Mutating a nanobody against a Bacteroidota protein

The target was the phosphoribosylglycinamide synthetase N-terminal domain-containing protein from Bacteroidota.

Target sequence, possibly a single domain: MKVLLLGSGGREYTFCHQLAKSAQQPQLFIAPGNAGTAAFGTNLAVSPTDFEGLKQAAITHQIELVIVGPEVPLVEGVVDFLRMIKRYLIFCDRPFQTRGRT

Starting nanobody, numbered sequentially like the target: EVQLVESGGGLVQPGGSLRLSCAASGFTFRTYTMAWFRQAPGKEREGVSGILPIVGLAYYADSVKGRFTISSDNAKNTVYLQMNSLRPEDTAVYYCARGYPGYFDSPDEGAYDYWGKGTLVTVSS

Structure prediction before any mutation:
């Protein structure tokens, strides 16, 4: 399974570390990623706000699942855009410790 | 018919371990988020851990990180919660829940549409 992870923070590194140990053995692409994520997959030179760039990357790499990191700006815009191209979109909006915020 | 059946609860001493199981049936397990919630007496129900079985990505509440491990067996449609280094404050009824499609890492119990009946975990001397 080919997975595109959006973000460049420590949370995205943690996701990569978990996914590398997964029995599902996903192939990881990270946009834009960081030095740490490069050890687990392919960093793509595409900003999470560059919706056309993300579309092209998803086509080029045959992406099947997109995970949106919690610090990605304009997360609702990128979610709406990616849903228009009929991909599964799963996003990590908030950690459990934020339960109860209004 | 969607069903979630928890098991593995019981009485354990502080510092002990338990493994909870959630057997799921009536749906395509691997494409949903699955989570454990807990409710202690007199408290609101809170999220404990969640998993996205299709890729094995997991989440933990800060209060359980490093002590609890969520996992899934997609062939058996079963989610597990391995609970180590148990403390008295972990005493609660533990519930298995299924998330709506497309949701991931949601602490809001409103993002979950089916719930098990729960299994009681008591941590006491």
């Amino acid at each position: 399974m080919k997975v595109l992870l959006l973000g460049s923070g420590g949370r995205e590194y943690t996701f990569c570390h978990q996914l590398a140990k997964s029995a599902q053995q996903p192939q990881l692409f990270i946009a834009p990623g960081n030095a740490g994520t490069a050890a687990f997959g392919t960093n793509l030179a595409v900003s999470p706000t560059d919706f056309e760039g993300l579309k092209q990357a998803a086509i080029t790499h045959q992406i099947e699942l997109v995970i949106v990191g919690p610090e990605v700006p304009l997360v609702e815009g990128v979610v709406d855009f990616l849903r228009m191209i009929k991909r599964y979109l799963i996003f990590c909006d908030r950690p459990f410790q934020t339960r109860g915020r209004t | 018919e969607v069903q979630l059946v928890e098991s593995g609860g019981g009485l354990v001493q502080p510092g002990g371990s338990l493994r909870l199981s959630c057997a799921a049936s009536g749906f395509t397990f691997r494409t949903y988020t699955m989570a454990w919630f807990r409710q202690a007496p007199g408290k609101e129900r809170e999220g404990v851990s969640g998993i996205l079985p299709i890729v094995g990505l997991a989440y933990y509440a800060d209060s359980v990180k490093g002590r609890f491990t969520i996992s899934s067996d997609n062939a058996k449609n079963t989610v597990y919660l391995q609970m180590n280094s148990l403390r008295p404050e972990d005493t609660a009824v533990y519930y298995c829940a299924r998330g709506y499609p497309g949701y991931f890492d949601s602490p809001d119990e409103g993002a979950y549409d089916y719930w098990g009946k729960g299994t009681l975990v008591t941590v006491s001397s």

All structures and binding effects here are model predictions, and experiments might show something different.

1. With alanine in place of Ile54 and leucine in place of Gly102, the first candidate was expected to be a weaker binder than the starting nanobody, which remained the current lead. Ile54 in CDR2 had rested against target Met1, while Gly102 in CDR3 had grazed target Ile90 and Phe91. The candidate could not be placed reliably, so lost packing and added crowding were both possible causes.

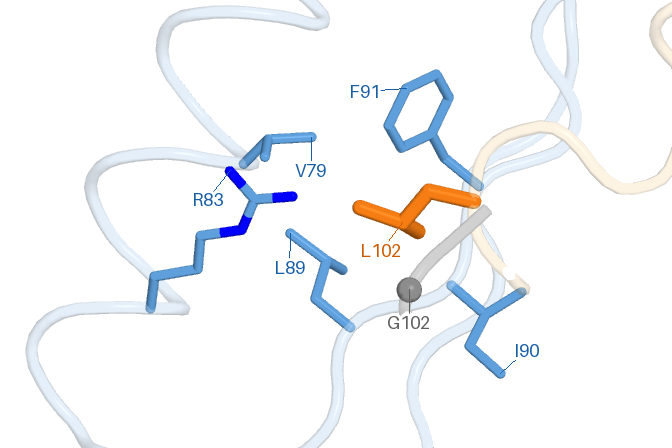
Leucine in place of Gly102, overlaid on the earlier pose near target Ile90 and Phe91, with the old residue gray, the new orange and the target's residues blue. Here and below, any dashes link polar atoms that lie close in one sampled model; the text follows the consensus of the predictions, so the two can differ.

2. Alanine in place of Phe104 gave a candidate expected to be a weaker binder than the current lead. This CDR3 ring had packed against target Phe91, and without it no convincing binding mode emerged. A methyl group probably could not cover the same hydrophobic surface.

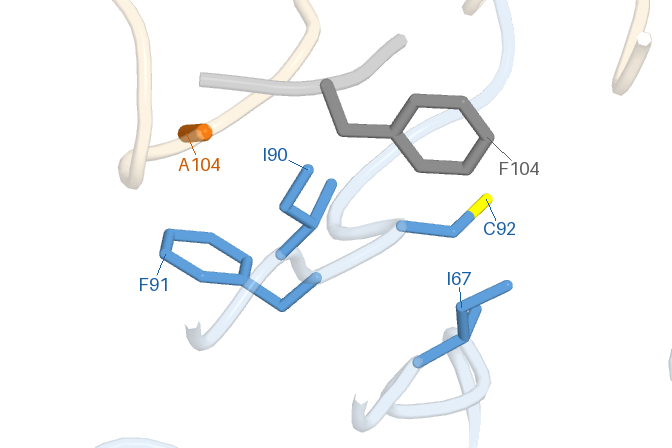
Alanine in place of Phe104, overlaid on the earlier pose near target Ile67, Phe91 and Cys92.

3. Threonine in place of Ile54 came with asparagine in place of Val55, and a much weaker binder was expected. Ile54 had covered target Met1, while Val55 had nestled against target Leu19 and Leu65, its backbone hydrogen-bonded to target Ser22. The new pose was uncertain, but both mutations put polar groups where hydrocarbon had met a greasy surface, a likely mismatch.

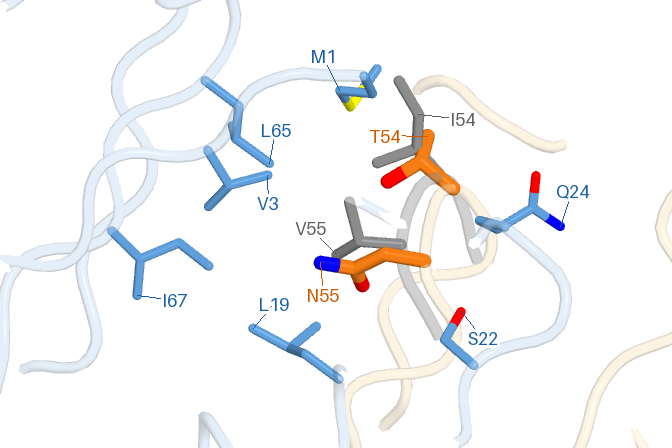
Threonine in place of Ile54 and asparagine in place of Val55, overlaid on the earlier pose near target Met1, Leu19 and Leu65.

4. A candidate carrying glutamine in place of Val55 and leucine in place of Tyr103 was expected to be a weaker binder. Val55 had lain against target Leu19 and Leu65, whereas Tyr103 in CDR3 had only brushed target Ile90. No dependable pose resulted. Polarity at position 55 was again a suspect, although the two effects could not be separated.

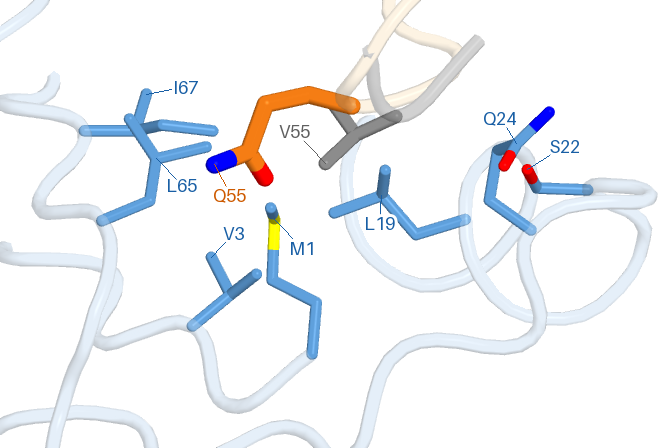
Glutamine in place of Val55, overlaid on the earlier pose near target Leu19, Ser22 and Leu65.

5. With alanine in place of Gly99 and glycine in place of Ser106, the candidate was expected to be a stronger binder and became the current lead. Neither new CDR3 residue held a steady contact, and of the old pair only Ser106 had grazed the target, at Phe96. The pose shifted, however: binder Tyr103 gained packing against target Asp93 and Pro95, and binder Ala111 against that same proline, while binder Val55 left target Leu65. The mutations may have acted indirectly, by changing where the loop could bend.

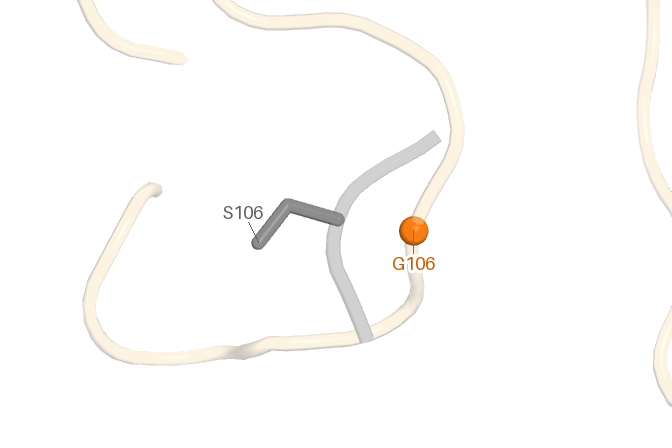
Glycine in place of Ser106, with the old binder overlaid on the new pose and no target residue near enough to draw.

6. Asparagine in place of Thr31, together with lysine in place of Pro101, was expected to make a weaker binder. Thr31 in CDR1 had lightly touched target Leu89 and Phe91, and Pro101 in CDR3 had just reached target Arg83. The candidate had no trustworthy pose, and such faint contacts did not explain the setback.

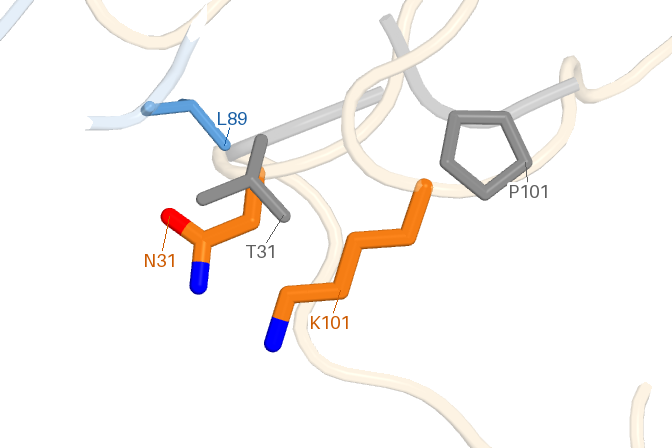
Asparagine in place of Thr31 and lysine in place of Pro101, shown with target Leu89.

7. Valine in place of Leu57 and serine in place of Phe104 produced what was expected to be a weaker binder. Leu57 in CDR2 had packed against target Phe15, Gln18 and Leu19; valine met target Phe15 and Phe91. Phe104 had engaged both those rings and formed a backbone hydrogen bond with target Cys92, whereas serine merely skimmed the surface. The shifted pose added packing through binder Thr33, Leu52 and Val55, but binder Gly102 lost its bond to target Cys92, and binder Tyr103 left target Asp93 and Pro95. The losses apparently outweighed the gains.

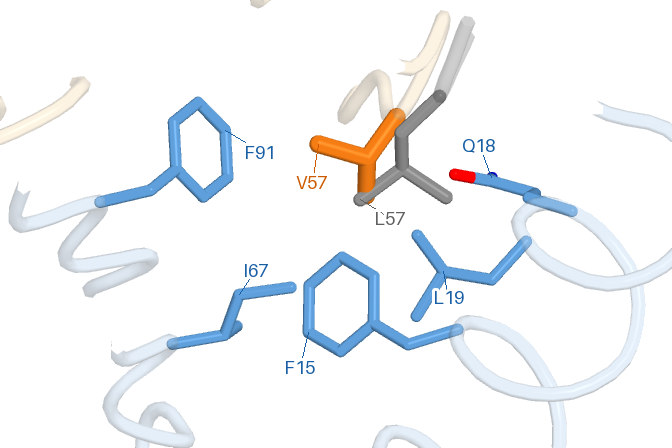
Valine in place of Leu57, shown with target Phe15, Gln18, Leu19 and Phe91.

8. A candidate with phenylalanine in place of Pro107 and glycine in place of Ala111 was expected to be a stronger binder, and both CDR3 mutations passed into the current lead. Position 107 had no lasting target contact before or after, and glycine gave up alanine's packing against target Pro95. The contacts did not account for the gain.

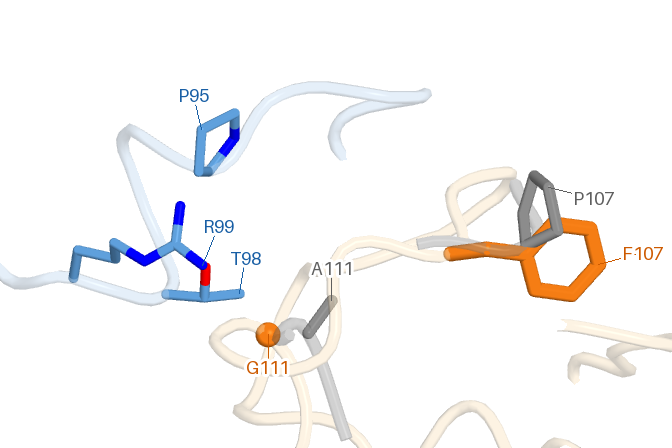
Phenylalanine in place of Pro107 and glycine in place of Ala111, shown with target Pro95, Thr98 and Arg99.

9. Glutamine in place of Val55 was paired with serine in place of Leu57, and the expectation was a far weaker binder. Together, the original residues had covered target Phe15, Gln18, Leu19 and Leu65. No reliable pose remained, plausibly because burying polar groups against this largely hydrophobic patch would strip away their water with little in return.

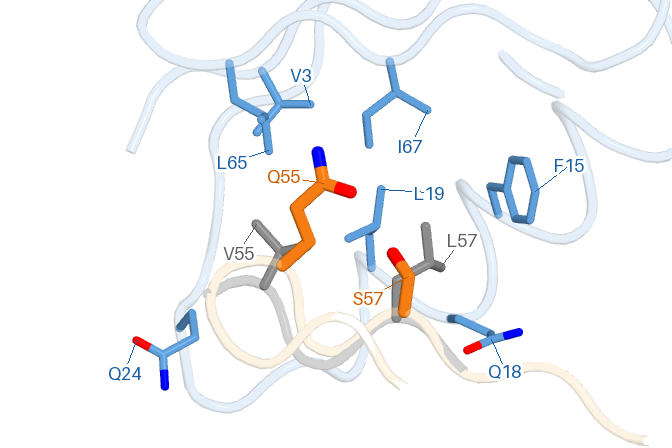
Glutamine in place of Val55 and serine in place of Leu57, overlaid on the earlier pose near target Phe15, Leu19 and Leu65.

10. With histidine in place of Tyr100 and tyrosine in place of Gly102, the nanobody was expected to be a much weaker binder. Neither residue at CDR3 position 100 held a steady contact. Gly102 had shared a backbone hydrogen bond with target Phe91, but in the shifted pose tyrosine only grazed target Arg83, Ile90, Phe91 and Phe96. Its bulk may have kept the backbones apart, though histidine could also have contributed.

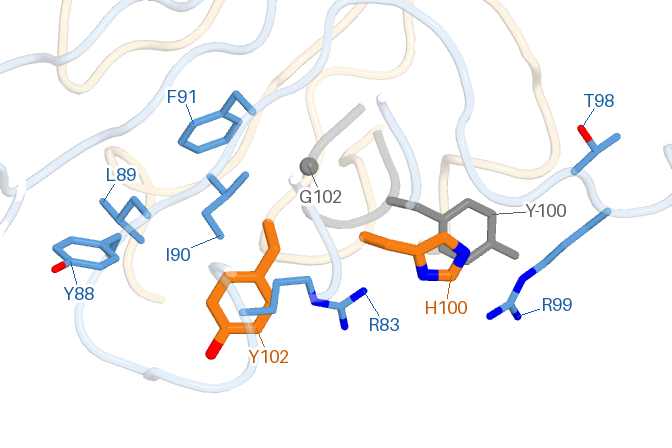
Histidine in place of Tyr100 and tyrosine in place of Gly102, shown with target Arg83, Ile90 and Phe91.

11. Lysine in place of Pro101, this time alone, was expected to give a stronger binder, and the candidate became the current lead. Proline had brushed target Gln97 and Thr98, while lysine just reached target Arg83, another positive residue, so the contacts offered no explanation. The result cast suspicion on Asn31 in candidate 6, although the lead had changed in between.

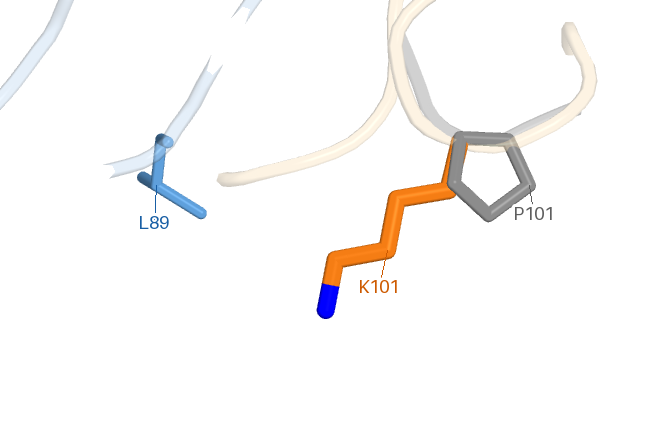
Lysine in place of Pro101, shown with target Leu89.

12. Combining lysine in place of Arg30 with tyrosine in place of Leu52 was expected to yield a far weaker binder. Arg30 in CDR1 had made no consistent contact, while Leu52 in CDR2 had leaned on target Phe91. Tyrosine may have been too large or polar there, but the paired mutations and an unresolved pose left this uncertain.

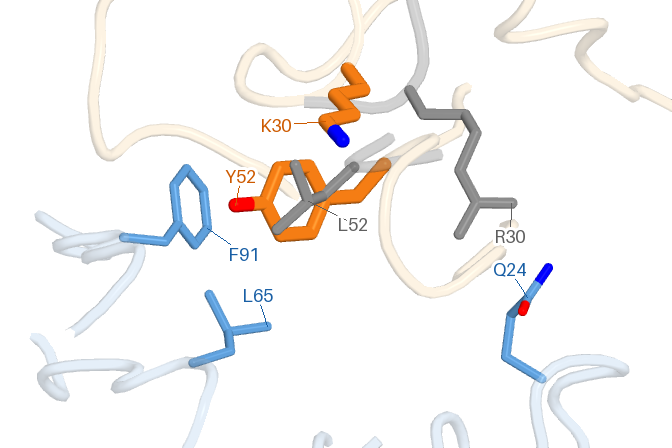
Lysine in place of Arg30 and tyrosine in place of Leu52, shown with target Gln24, Leu65 and Phe91.

13. The candidate bearing arginine in place of Leu52 and aspartate in place of Tyr100 was expected to be a much weaker binder. Leu52 had packed against target Phe91, and Tyr100 had faintly touched target Arg101. No credible pose was found. Like tyrosine, arginine was larger and more polar than leucine and may have fitted poorly, but losing Tyr100 could have mattered as much.

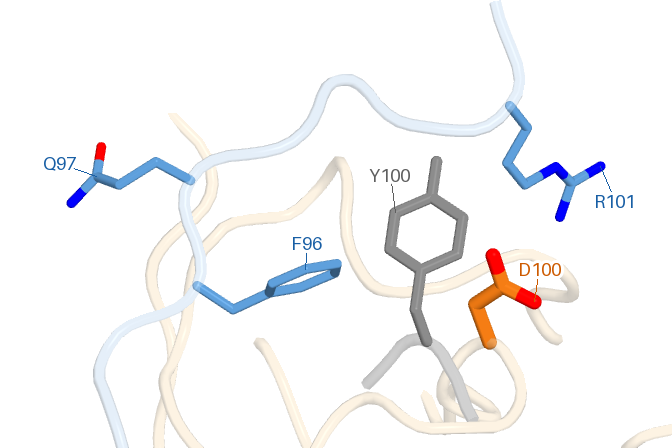
Aspartate in place of Tyr100, shown with target Phe96, Gln97 and Arg101.

14. From aspartate in place of Lys101 and phenylalanine in place of Gly111, a weaker binder was expected. Aspartate kept a glancing contact with target Arg83 and added one with target Arg99, forming no salt bridge despite the opposite charges. Phenylalanine skimmed target Pro95, as glycine had, and also target Gln97. Meanwhile binder Asp108 lost its packing against that proline, which may have contributed.

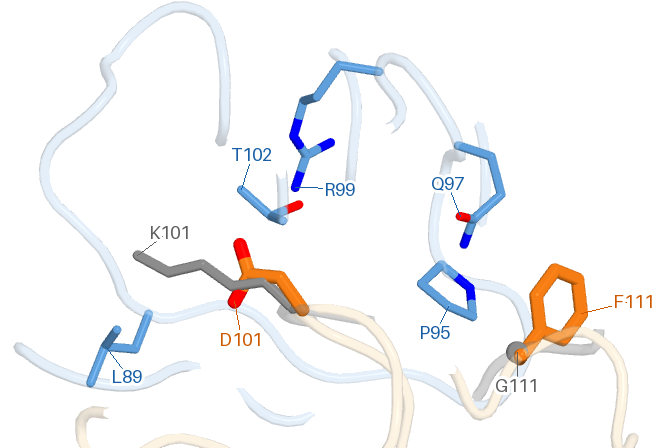
Aspartate in place of Lys101 and phenylalanine in place of Gly111, shown with target Pro95, Gln97 and Arg99.

15. Asparagine in place of Tyr100, as a single mutation, was expected to make a far weaker binder. Tyrosine's slight contact with target Arg101 did not explain so large an effect, or the absence of a reliable pose afterward. Its large ring may instead have supported the shape of CDR3, an inference consistent with the histidine and aspartate candidates.

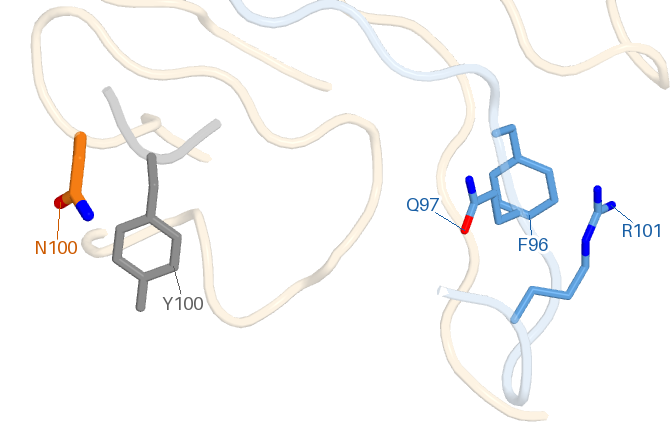
Asparagine in place of Tyr100, shown with target Phe96, Gln97 and Arg101.

16. Asparagine in place of Tyr100, joined by methionine in place of Gly102, gave a candidate expected to be a much weaker binder. In the current lead, Tyr100 had grazed target Arg101 and Gly102 had hydrogen-bonded to the backbone of target Cys92. The candidate could not be positioned with confidence. Since asparagine alone had already been very costly, methionine's share was unknown.

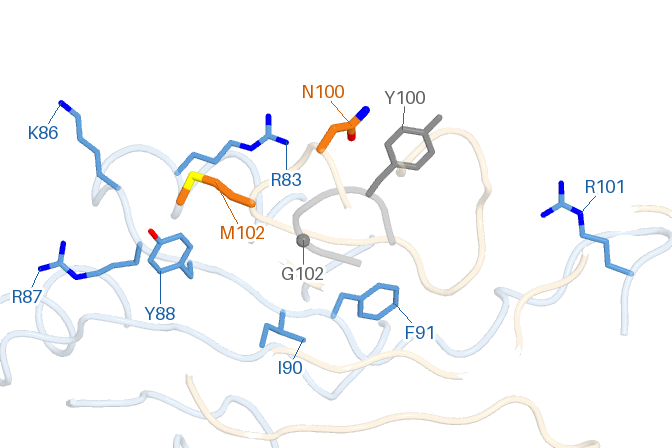
Asparagine in place of Tyr100 and methionine in place of Gly102, shown with target Ile90, Phe91 and Arg101.

The best design overall was candidate 11, which carried Ala99, Lys101, Gly106, Phe107 and Gly111. It was expected to be a far stronger binder than the starting nanobody, and its interface was modelled with moderate confidence.

Final sequence: EVQLVESGGGLVQPGGSLRLSCAASGFTFRTYTMAWFRQAPGKEREGVSGILPIVGLAYYADSVKGRFTISSDNAKNTVYLQMNSLRPEDTAVYYCARAYKGYFDGFDEGGYDYWGKGTLVTVSS

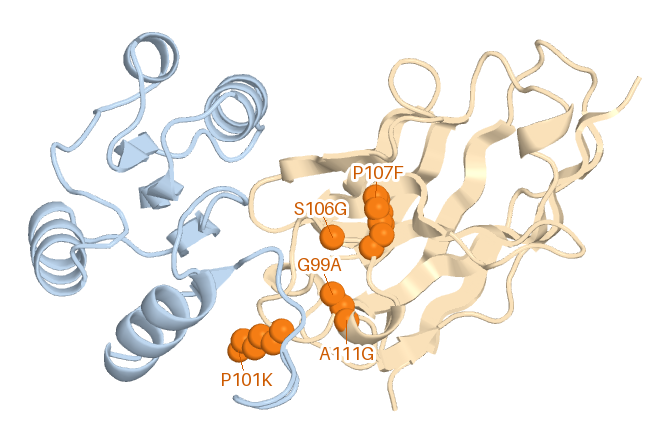
The whole final complex, with the target pale blue, the binder pale orange and the side chains that differ from the start as orange spheres.

Against this target, the predictions favored aliphatic side chains in CDR2: Leu52 against target Phe91, Ile54 against target Met1, Val55 against target Leu19, and Leu57 against the target helix bearing Phe15, Gln18 and Leu19. The backbones of binder Val55 and Ala58 added hydrogen bonds to target Ser22 and Gln18, respectively, and Thr31 in CDR1 rested on target Leu89.

In CDR3, they favored an aromatic Phe104 among target Phe15, Ile67 and Phe91, with a small Gly102 nearby, both bonded to the backbone of target Cys92. Binder Tyr103 lay along target Asp93 to Pro95, binder Asp108 met that proline, and binder Asp105 formed a salt bridge with target Arg11. Tyr100 was worth keeping despite its scant contact.

The predictions disfavored shrinking Phe104 or replacing Tyr100 and, on the evidence of paired mutations only, making the CDR2 patch polar or adding bulk at position 102. Every predicted gain came from CDR3 positions with little direct contact, while the main hydrophobic residues stayed unchanged.